# Mutations in a minibinder against a Prevotella thioredoxin

The site on this thioredoxin from Prevotella sp. P3-122 poses a mixed chemical problem. Aromatic rings that suit hydrophobic partners lie among basic side chains and loops with polar backbone groups, so a binder has to cover the rings without stranding the charges. Every structure and outcome here is computed, with effects on binding inferred from predicted complexes rather than measured.

Target sequence: MALVMQAQRVEVRYFHGKQRCITCRSIEKCAKEVLDESFASWQKNKKIGMKVIDFSTEQGKPVAADHKVSFSSLFIVKIDKNGKETRTDLTRQGFQYAKRNPAEFKKIVKEEITKALK

Starting binder, 86 residues: SSSSSGSSEEEAFIIEIAAEMIMNHVGKYIEENGLDELPEGERLEKVKKAVKKLLKKNLPKVFPGADVDSVVEKAAKRVLKMLADS

Modelled complex:
């Protein structure tokens, strides 16, 4: 069923630690910009949201462990109507591009969110 | 004045990113292993060792063509300097 996702949602999960580096901030900024620029209506109807998780906190530690996060990370998470998650890890691309070529990173993020919405 | 070598400039970028990436681990590592309670020299040595291990594991995932041995050493030095300056 290719278009089953009427009840699906997408969650962009950004993880960070106590140290918030320039590249780390650029990853978060790029993700927020993609959502605001290309997915505003999906955010308004709550089909797409963003969560920022501080893995240095007691609340963030178990979430980060579940994602096997050890440094700043970005995931695109498709959540189906049964709560099953499909996670796409964009952390590598974030460190490679977000600071030097934010347009390229934003393109990648937009493409992966678009894929998750299908 | 900046170097004209493209290879040198790419390595400097990789070192910068590697150091930034690992700083997110360092605070957690220090807390989990009680390193705040150690004499500074012992703490720095344990941190340096951990930084190198983490970089060797993770750097190829982000920059697979990087000279791991050179980048790891230089990035570890940068991390230790960043910690000393904080």
């Amino acid at each position: 069923m290719a278009l089953v996702m009427q009840a699906q949602r997408v969650e962009v999960r950004y993880f960070h630690g106590k140290q918030r580096c320039i590249t780390c901030r650029s990853i978060e900024k790029c993700a927020k910009e993609v959502l605001d620029e290309s997915f505003a209506s999906w955010q308004k109807n709550k089909k797409i949201g963003m969560k920022v998780i501080d893995f240095s906190t007691e609340q963030g530690k178990p979430v980060a462990a579940d994602h096997k996060v050890s440094f700043s990370s970005l995931f695109i998470v498709k959540i189906d109507k049964n709560g099953k998650e499909t996670r796409t890890d964009l952390t590598r691309q974030g460190f490679q591009y977000a600071k030097r070529n934010p347009a390229e990173f934003k393109k990648i993020v937009k493409e992966e969110i678009t894929k998750a919405l299908k | 004045s900046s170097s004209s070598s493209g290879s040198s400039e790419e390595e400097a970028f990789i070192i910068e990113i590697a150091a930034e990436m690992i700083m997110n681990h360092v605070g957690k590592y220090i807390e989990e292993n009680g390193l705040d309670e150690l004499p500074e020299g012992e703490r720095l040595e344990k941190v340096k060792k951990a930084v190198k291990k983490l970089l060797k594991k993770n750097l190829p995932k982000v920059f697979p063509g990087a000279d791991v041995d050179s980048v790891v050493e230089k990035a570890a030095k940068r991390v230790l300097k960043m910690l000393a300056d904080s």

The binder's first helix runs past the target's T23, F95, K99 and R100, while its second meets the target's F71, F95 and Q96. Each variant is built on the baseline, the best design up to that point, and compared with it. Mutations always refer to the binder.

## E10M+I17F

In the first helix, E10 forms a salt bridge with target R100, and I17 rests against target T23 and F95. The mutant looks like a large step backward in predicted binding. No reliable complex emerges, so lost charge pairing and crowding by the new ring remain only possibilities.

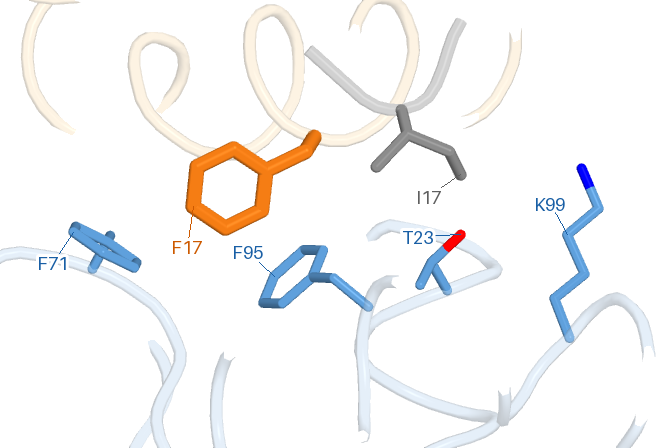
I17F beside target T23, F71, F95 and K99, with the old side chain gray, the new one orange and target residues blue. Here and below, any dashes link polar atoms that lie close in one sampled model; the description keeps to bonds found in a majority of the models.

## N24S+F63I

N24, in the first helix, grazes target G17, Q19 and S72, while the loop residue F63 lies against target Q96. Per the model, binding moves sharply downward. Both side chains shrink, but without a dependable pose neither can be singled out.

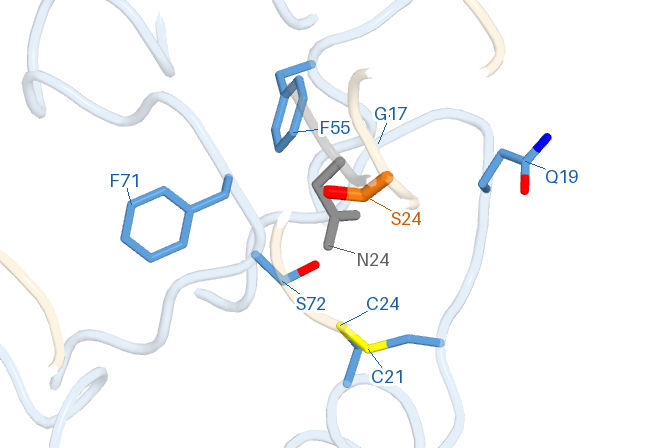
N24S near target G17, Q19, F55 and S72.

## I17L+K61L

I17 touches target T23 and F95, and K61 in the second helix only brushes target R92. Carrying these leucines, the binder is predicted to be severely impaired. Its placement becomes uncertain, leaving no contacts to explain why.

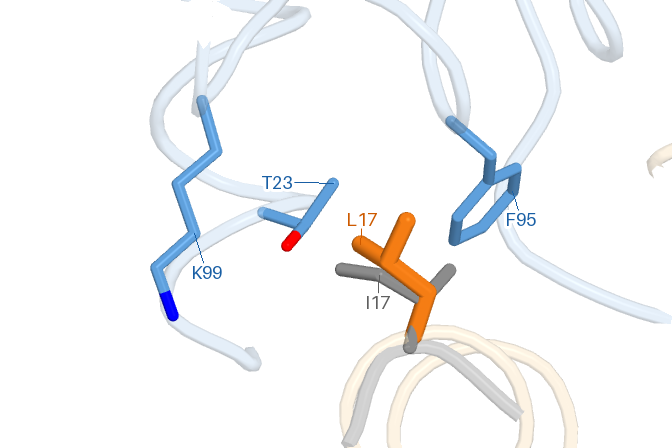
I17L, overlaid on the baseline pose, with target T23, F95 and K99.

## E10Y+V62Y

E10 pairs with target R100, while V62 in the second helix touches target F95 and hydrogen-bonds through its backbone to target Q96. In the prediction, this looks like a major setback. No convincing pose forms; tyrosine removes the charge at 10 and may be too bulky at 62.

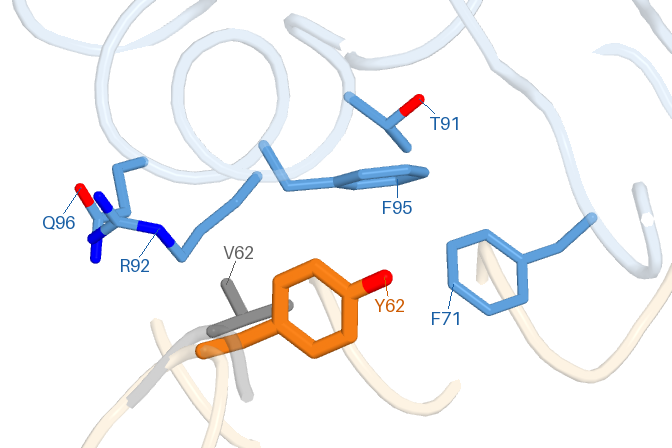
V62Y, overlaid on the baseline pose, with target F71, R92, F95 and Q96.

## V79A+S86Q

Neither V79 in the third helix nor the terminal S86 has a steady target contact. Modelled binding moves strongly upward, and this variant becomes the baseline.

Q86 lies against target Q19 and hydrogen-bonds to the backbone of target R20, plausibly because glutamine reaches farther than serine. A79 makes no steady contact, though an indirect contribution is possible. Elsewhere, N24 settles against target F55, L54 against target F71 and V62 against target Q96, while I17 leaves target T23 and H25 leaves target S70.

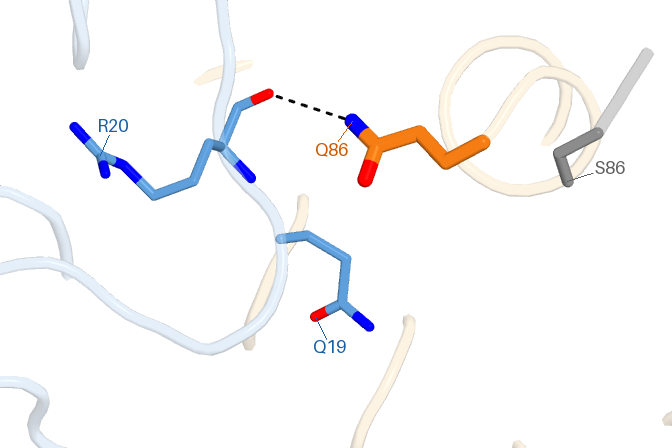
S86Q with target Q19 and R20, the old binder overlaid on the new pose.

## I17L+E20A

I17 now rests on target F95. E20, a helical turn away, touches target C21 and hydrogen-bonds to both the side chain and backbone of target T23. With these mutations, predicted binding is greatly impaired.

Both new residues touch target F95, but the pose shifts, and E10 and F13 lose target R100. Alanine cannot reproduce glutamate's hydrogen bonds, which may hold the helix in register, although I17L could share the blame.

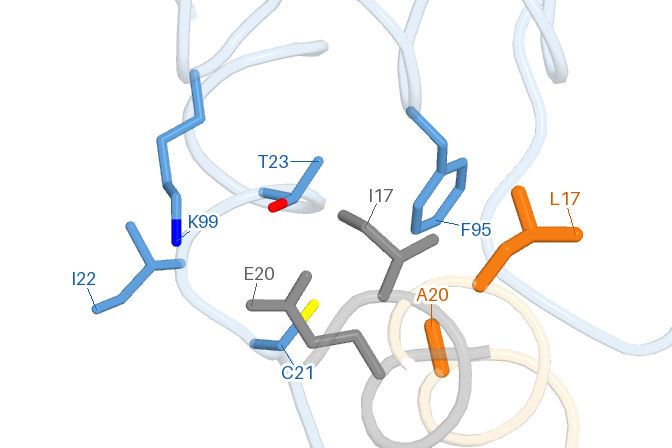
I17L+E20A near target C21, T23, F95 and K99.

## M23I+F63M

M23, in the first helix, contacts target Q19, and F63 now only grazes target R100. The computed result looks like a wash, so the baseline stays.

I23 keeps target Q19 and adds target C21, which M82 also reaches, while M63 has no steady partner. These positions seem to have some latitude, and added contacts bring no evident benefit.

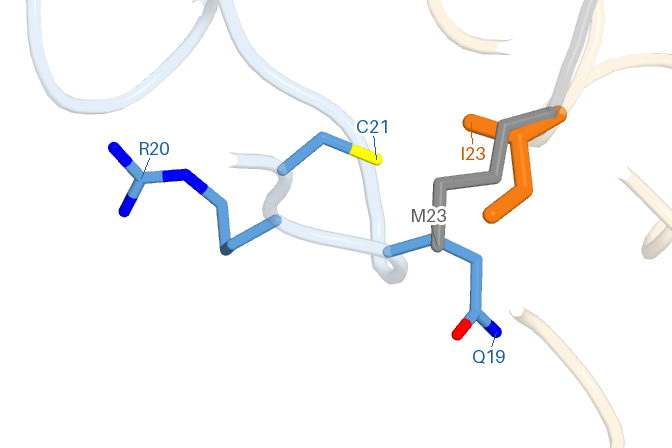
M23I beside target Q19, R20 and C21.

## E10I+L54V

E10 holds its salt bridge to target R100, and L54 in the second helix leans on target F71. Per the model, binding falls steeply.

Neither replacement keeps a steady contact: isoleucine has no charge, and valine is probably too short. M21 also loses target F95, N24 loses target F55 and V62 loosens against target Q96, suggesting that the disturbance spreads.

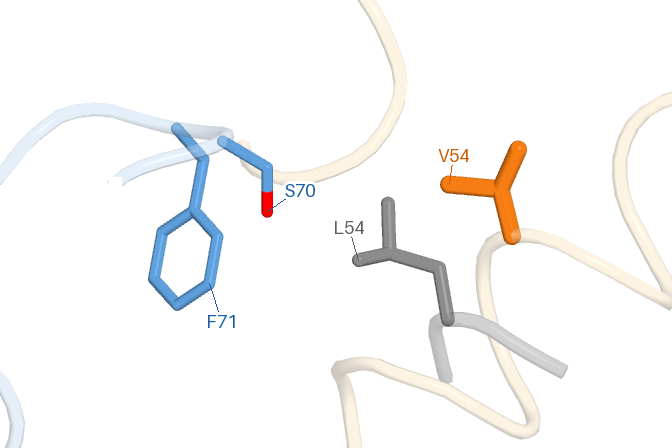
L54V near target S70 and F71.

## F13W+N58Y

F13, in the first helix, lies against target R100, and N58, in the second, against target F71. With both enlarged, the binder is expected to bind far less well. The complex cannot be placed reliably, so crowding by the larger rings is only a guess.

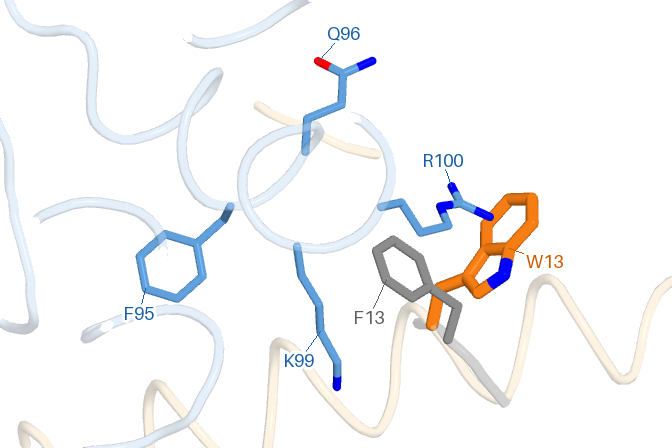
F13W, overlaid on the baseline pose, with target F95, Q96, K99 and R100.

## M21K+N58S

M21, in the first helix, spans target F71 and F95, while N58 also touches target F71. This mutant looks like a large predicted loss. No trustworthy pose remains; placing lysine's charge between aromatic rings could be costly, and serine offers less surface.

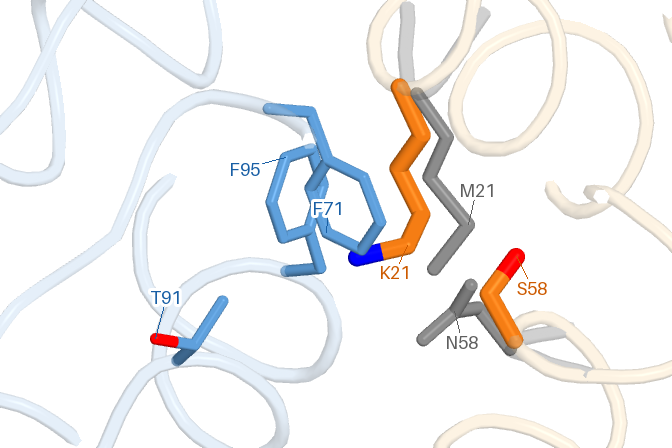
M21K+N58S, overlaid on the baseline pose, with target F71, T91 and F95.

## M21Q+L54I

M21 and L54 both cover target F71, and M21 also reaches target F95. Modelled binding drops sharply.

Q21 keeps only target F71, and I54 loses steady contact. E20's bond to the target T23 backbone goes, as does V62's contact with target F95, though V62 gains a backbone bond to target R92. A polar amide probably suits the rings poorly, and isoleucine, like valine, may branch too near the backbone to replace leucine.

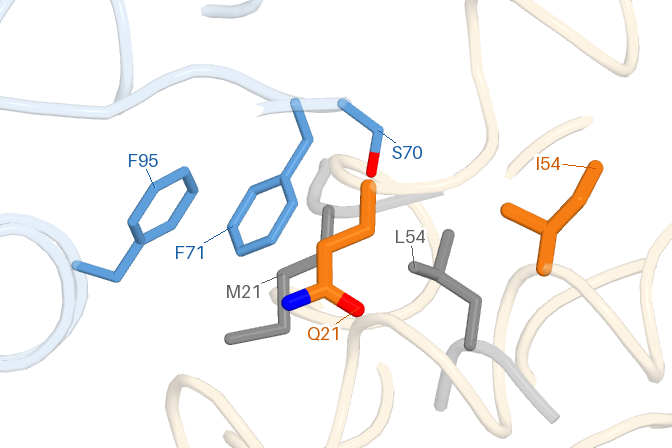
M21Q+L54I near target S70, F71 and F95.

## L83T+Q86T

L83 in the third helix and Q86 both touch target Q19, with Q86 also bonding to the target R20 backbone. Carrying these threonines, the binder is heavily impaired in the prediction.

T83 still meets target Q19, but T86 only skims it and lacks the hydrogen bond, while N24 loses target F55. This fits a need for reach at the terminus, though L83T may contribute.

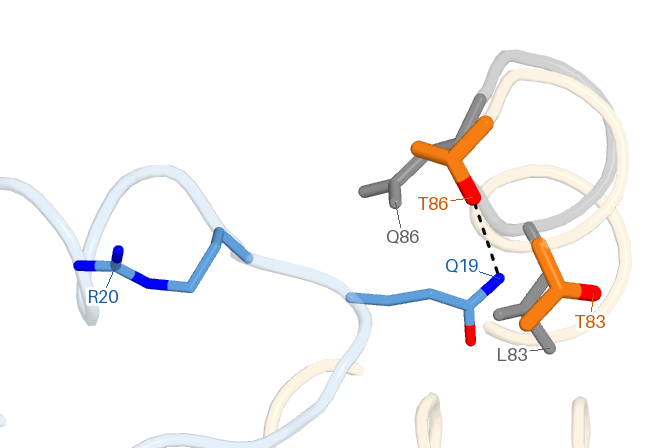
L83T+Q86T beside target Q19 and R20.

## F13M+E20D

F13 rests on target R100, and E20 contacts target C21 and hydrogen-bonds to target T23. The prediction looks like a long step backward.

The pose shifts: D20 bonds to target S72 instead, M13 moves to target F95 and Q96, and E9 replaces E10 opposite target R100. Aspartate keeps the charge but is one carbon shorter, suggesting that length matters at 20.

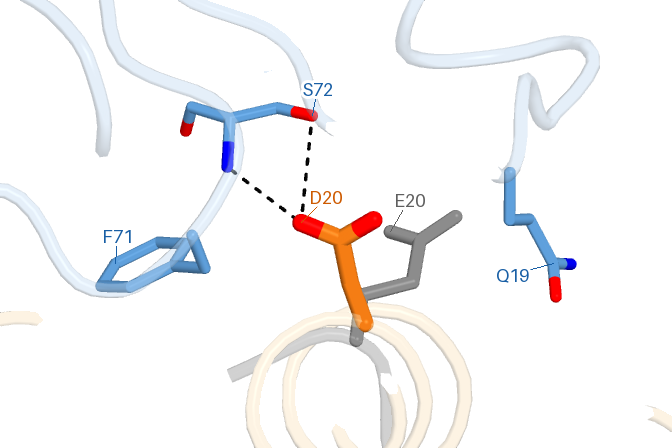
E20D with target Q19, F71 and S72, the old binder overlaid on the new pose.

## E20R+N24E

E20 bonds to target T23. N24 nestles against target G17, Q19 and F55 and hydrogen-bonds to the backbone of target K18 and Q19. Per the model, binding moves far downward.

No credible pose results. Arginine reverses the charge near target K99, and glutamate lacks asparagine's hydrogen-bond donor; either could be disruptive.

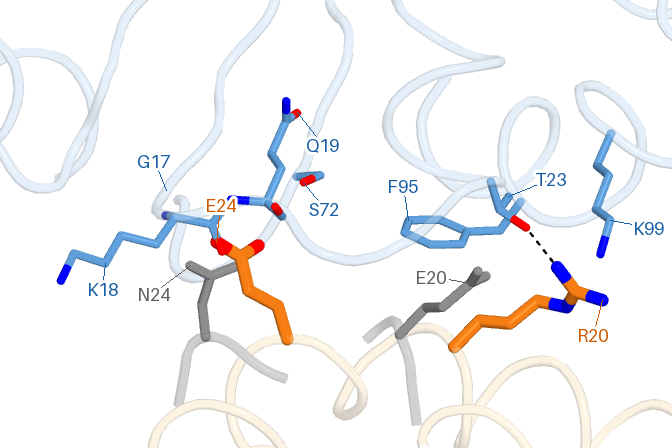
E20R+N24E near target K18, Q19, T23 and K99.

## N24V+V62H

N24 bonds to the target's loop backbone, and V62 sits against target R92, F95 and Q96. With this pair, predicted binding is badly impaired. The pose is too uncertain to interpret, but valine's side chain cannot hydrogen-bond, and histidine may overfill the space at 62.

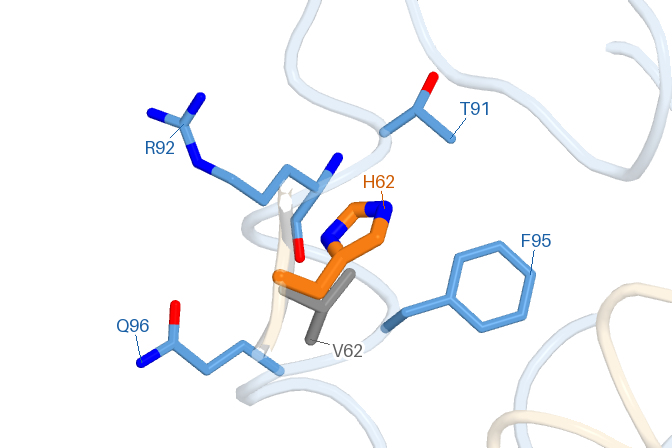
V62H, overlaid on the baseline pose, with target T91, R92, F95 and Q96.

## I17T+N58H

I17 contacts target F95, and N58 contacts target F71. The mutant looks like a predicted improvement and becomes the baseline.

T17 preserves its contact with a smaller side chain that is still branched at the beta carbon. H58 keeps target F71 and adds packing and a hydrogen bond with target S70. A compact polar ring seems suited to neighbouring serine and phenylalanine, although neither mutation is tested alone.

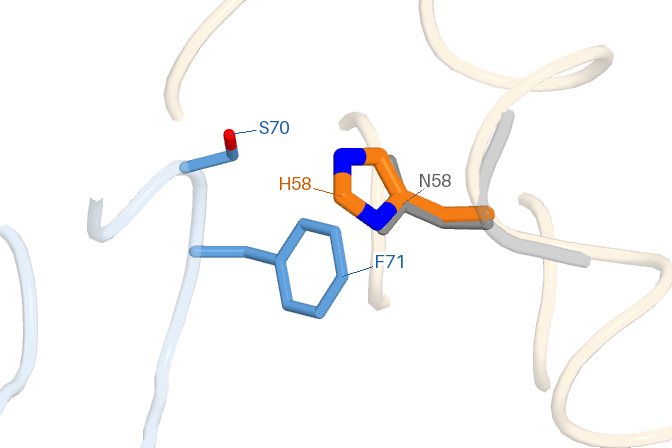
N58H beside target S70 and F71.

## F13Q+E20I

In this baseline, F13 lies against target K99 and R100, while E20 bonds to target T23 and forms a salt bridge with target K99. Modelled binding declines steeply.

Q13 trades its packing for a hydrogen bond to the target Q96 backbone. I20 touches target C21, T23 and F95 without the polar bonds, and V62 loses target F95. Hydrophobic contact appears a poor substitute for the carboxylate.

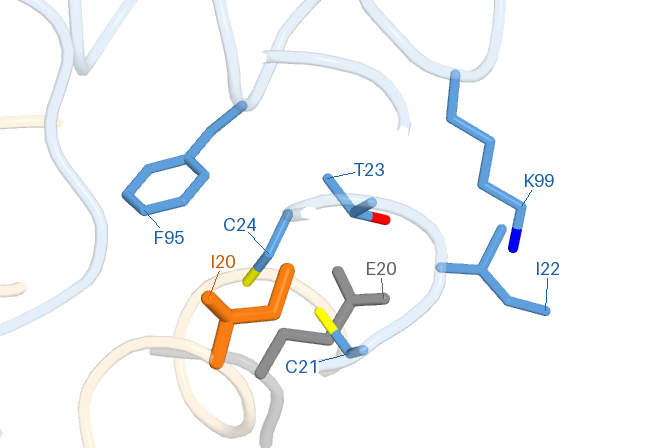
E20I among target C21, T23, F95 and K99.

## F13M+Q86F

F13 covers target K99 and R100, and Q86 bonds to the target R20 backbone. Carrying these mutations, the binder is predicted to be impaired, and the baseline stays.

M13 retains only target R100, while F86 rests on target Q19 without the hydrogen bond. N24 gains a bond to target Q19 but loses one to the target K18 backbone, and E31 loses its salt bridge to that lysine. Both reduced coverage and a loosened hold on the loop may contribute.

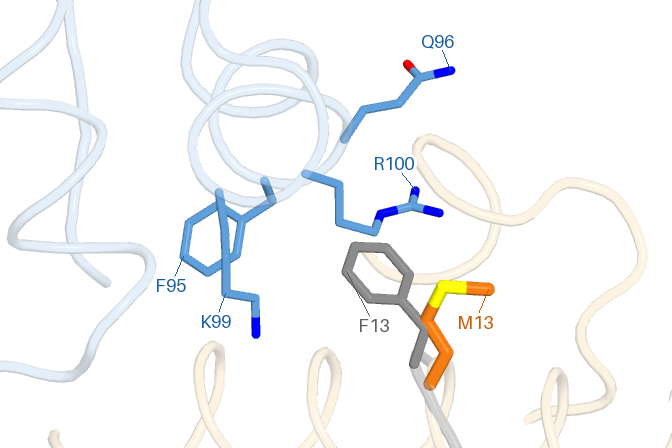
F13M near target F95, Q96, K99 and R100.

## What this target wants

The best design overall carries I17T+N58H+V79A+S86Q. It is predicted to bind far better than the start, with a confidently modelled interface.

Final binder: SSSSSGSSEEEAFIIETAAEMIMNHVGKYIEENGLDELPEGERLEKVKKAVKKLLKKHLPKVFPGADVDSVVEKAAKRALKMLADQ

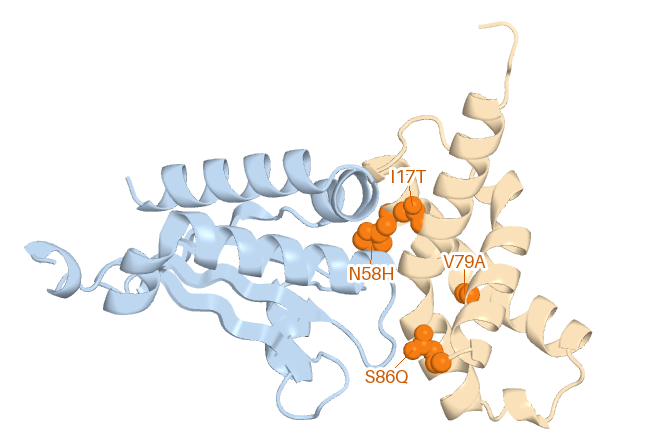
The final complex, with the target pale blue, the binder pale orange and side chains that differ from the start as orange spheres.

Because mutations come in pairs, preferences at individual positions are inferences. The predictions favor glutamate at binder position 20, long enough to bond to target T23 and pair with target K99; every variant replacing it fares far worse. They also favor acidic E10 and E31 opposite target R100 and K18, with F13's ring against target K99 and R100.

Over the target's F71 and F95, the favored arrangement is nonpolar M21, compact T17 and V62, and H58, which also bonds to target S70. Leucine is preferred to valine or isoleucine at 54. Along the target loop from G17 to R20, the predictions favor amides at binder positions 24 and 86 that hydrogen-bond to the backbone, with M23 and L83 resting on target Q19.

The changes to avoid, on these predictions, are removing those acids and amides, putting polar or charged groups at 21, and introducing rings at 17 or 62. Positions 23 and 63 appear to allow some hydrophobic substitution.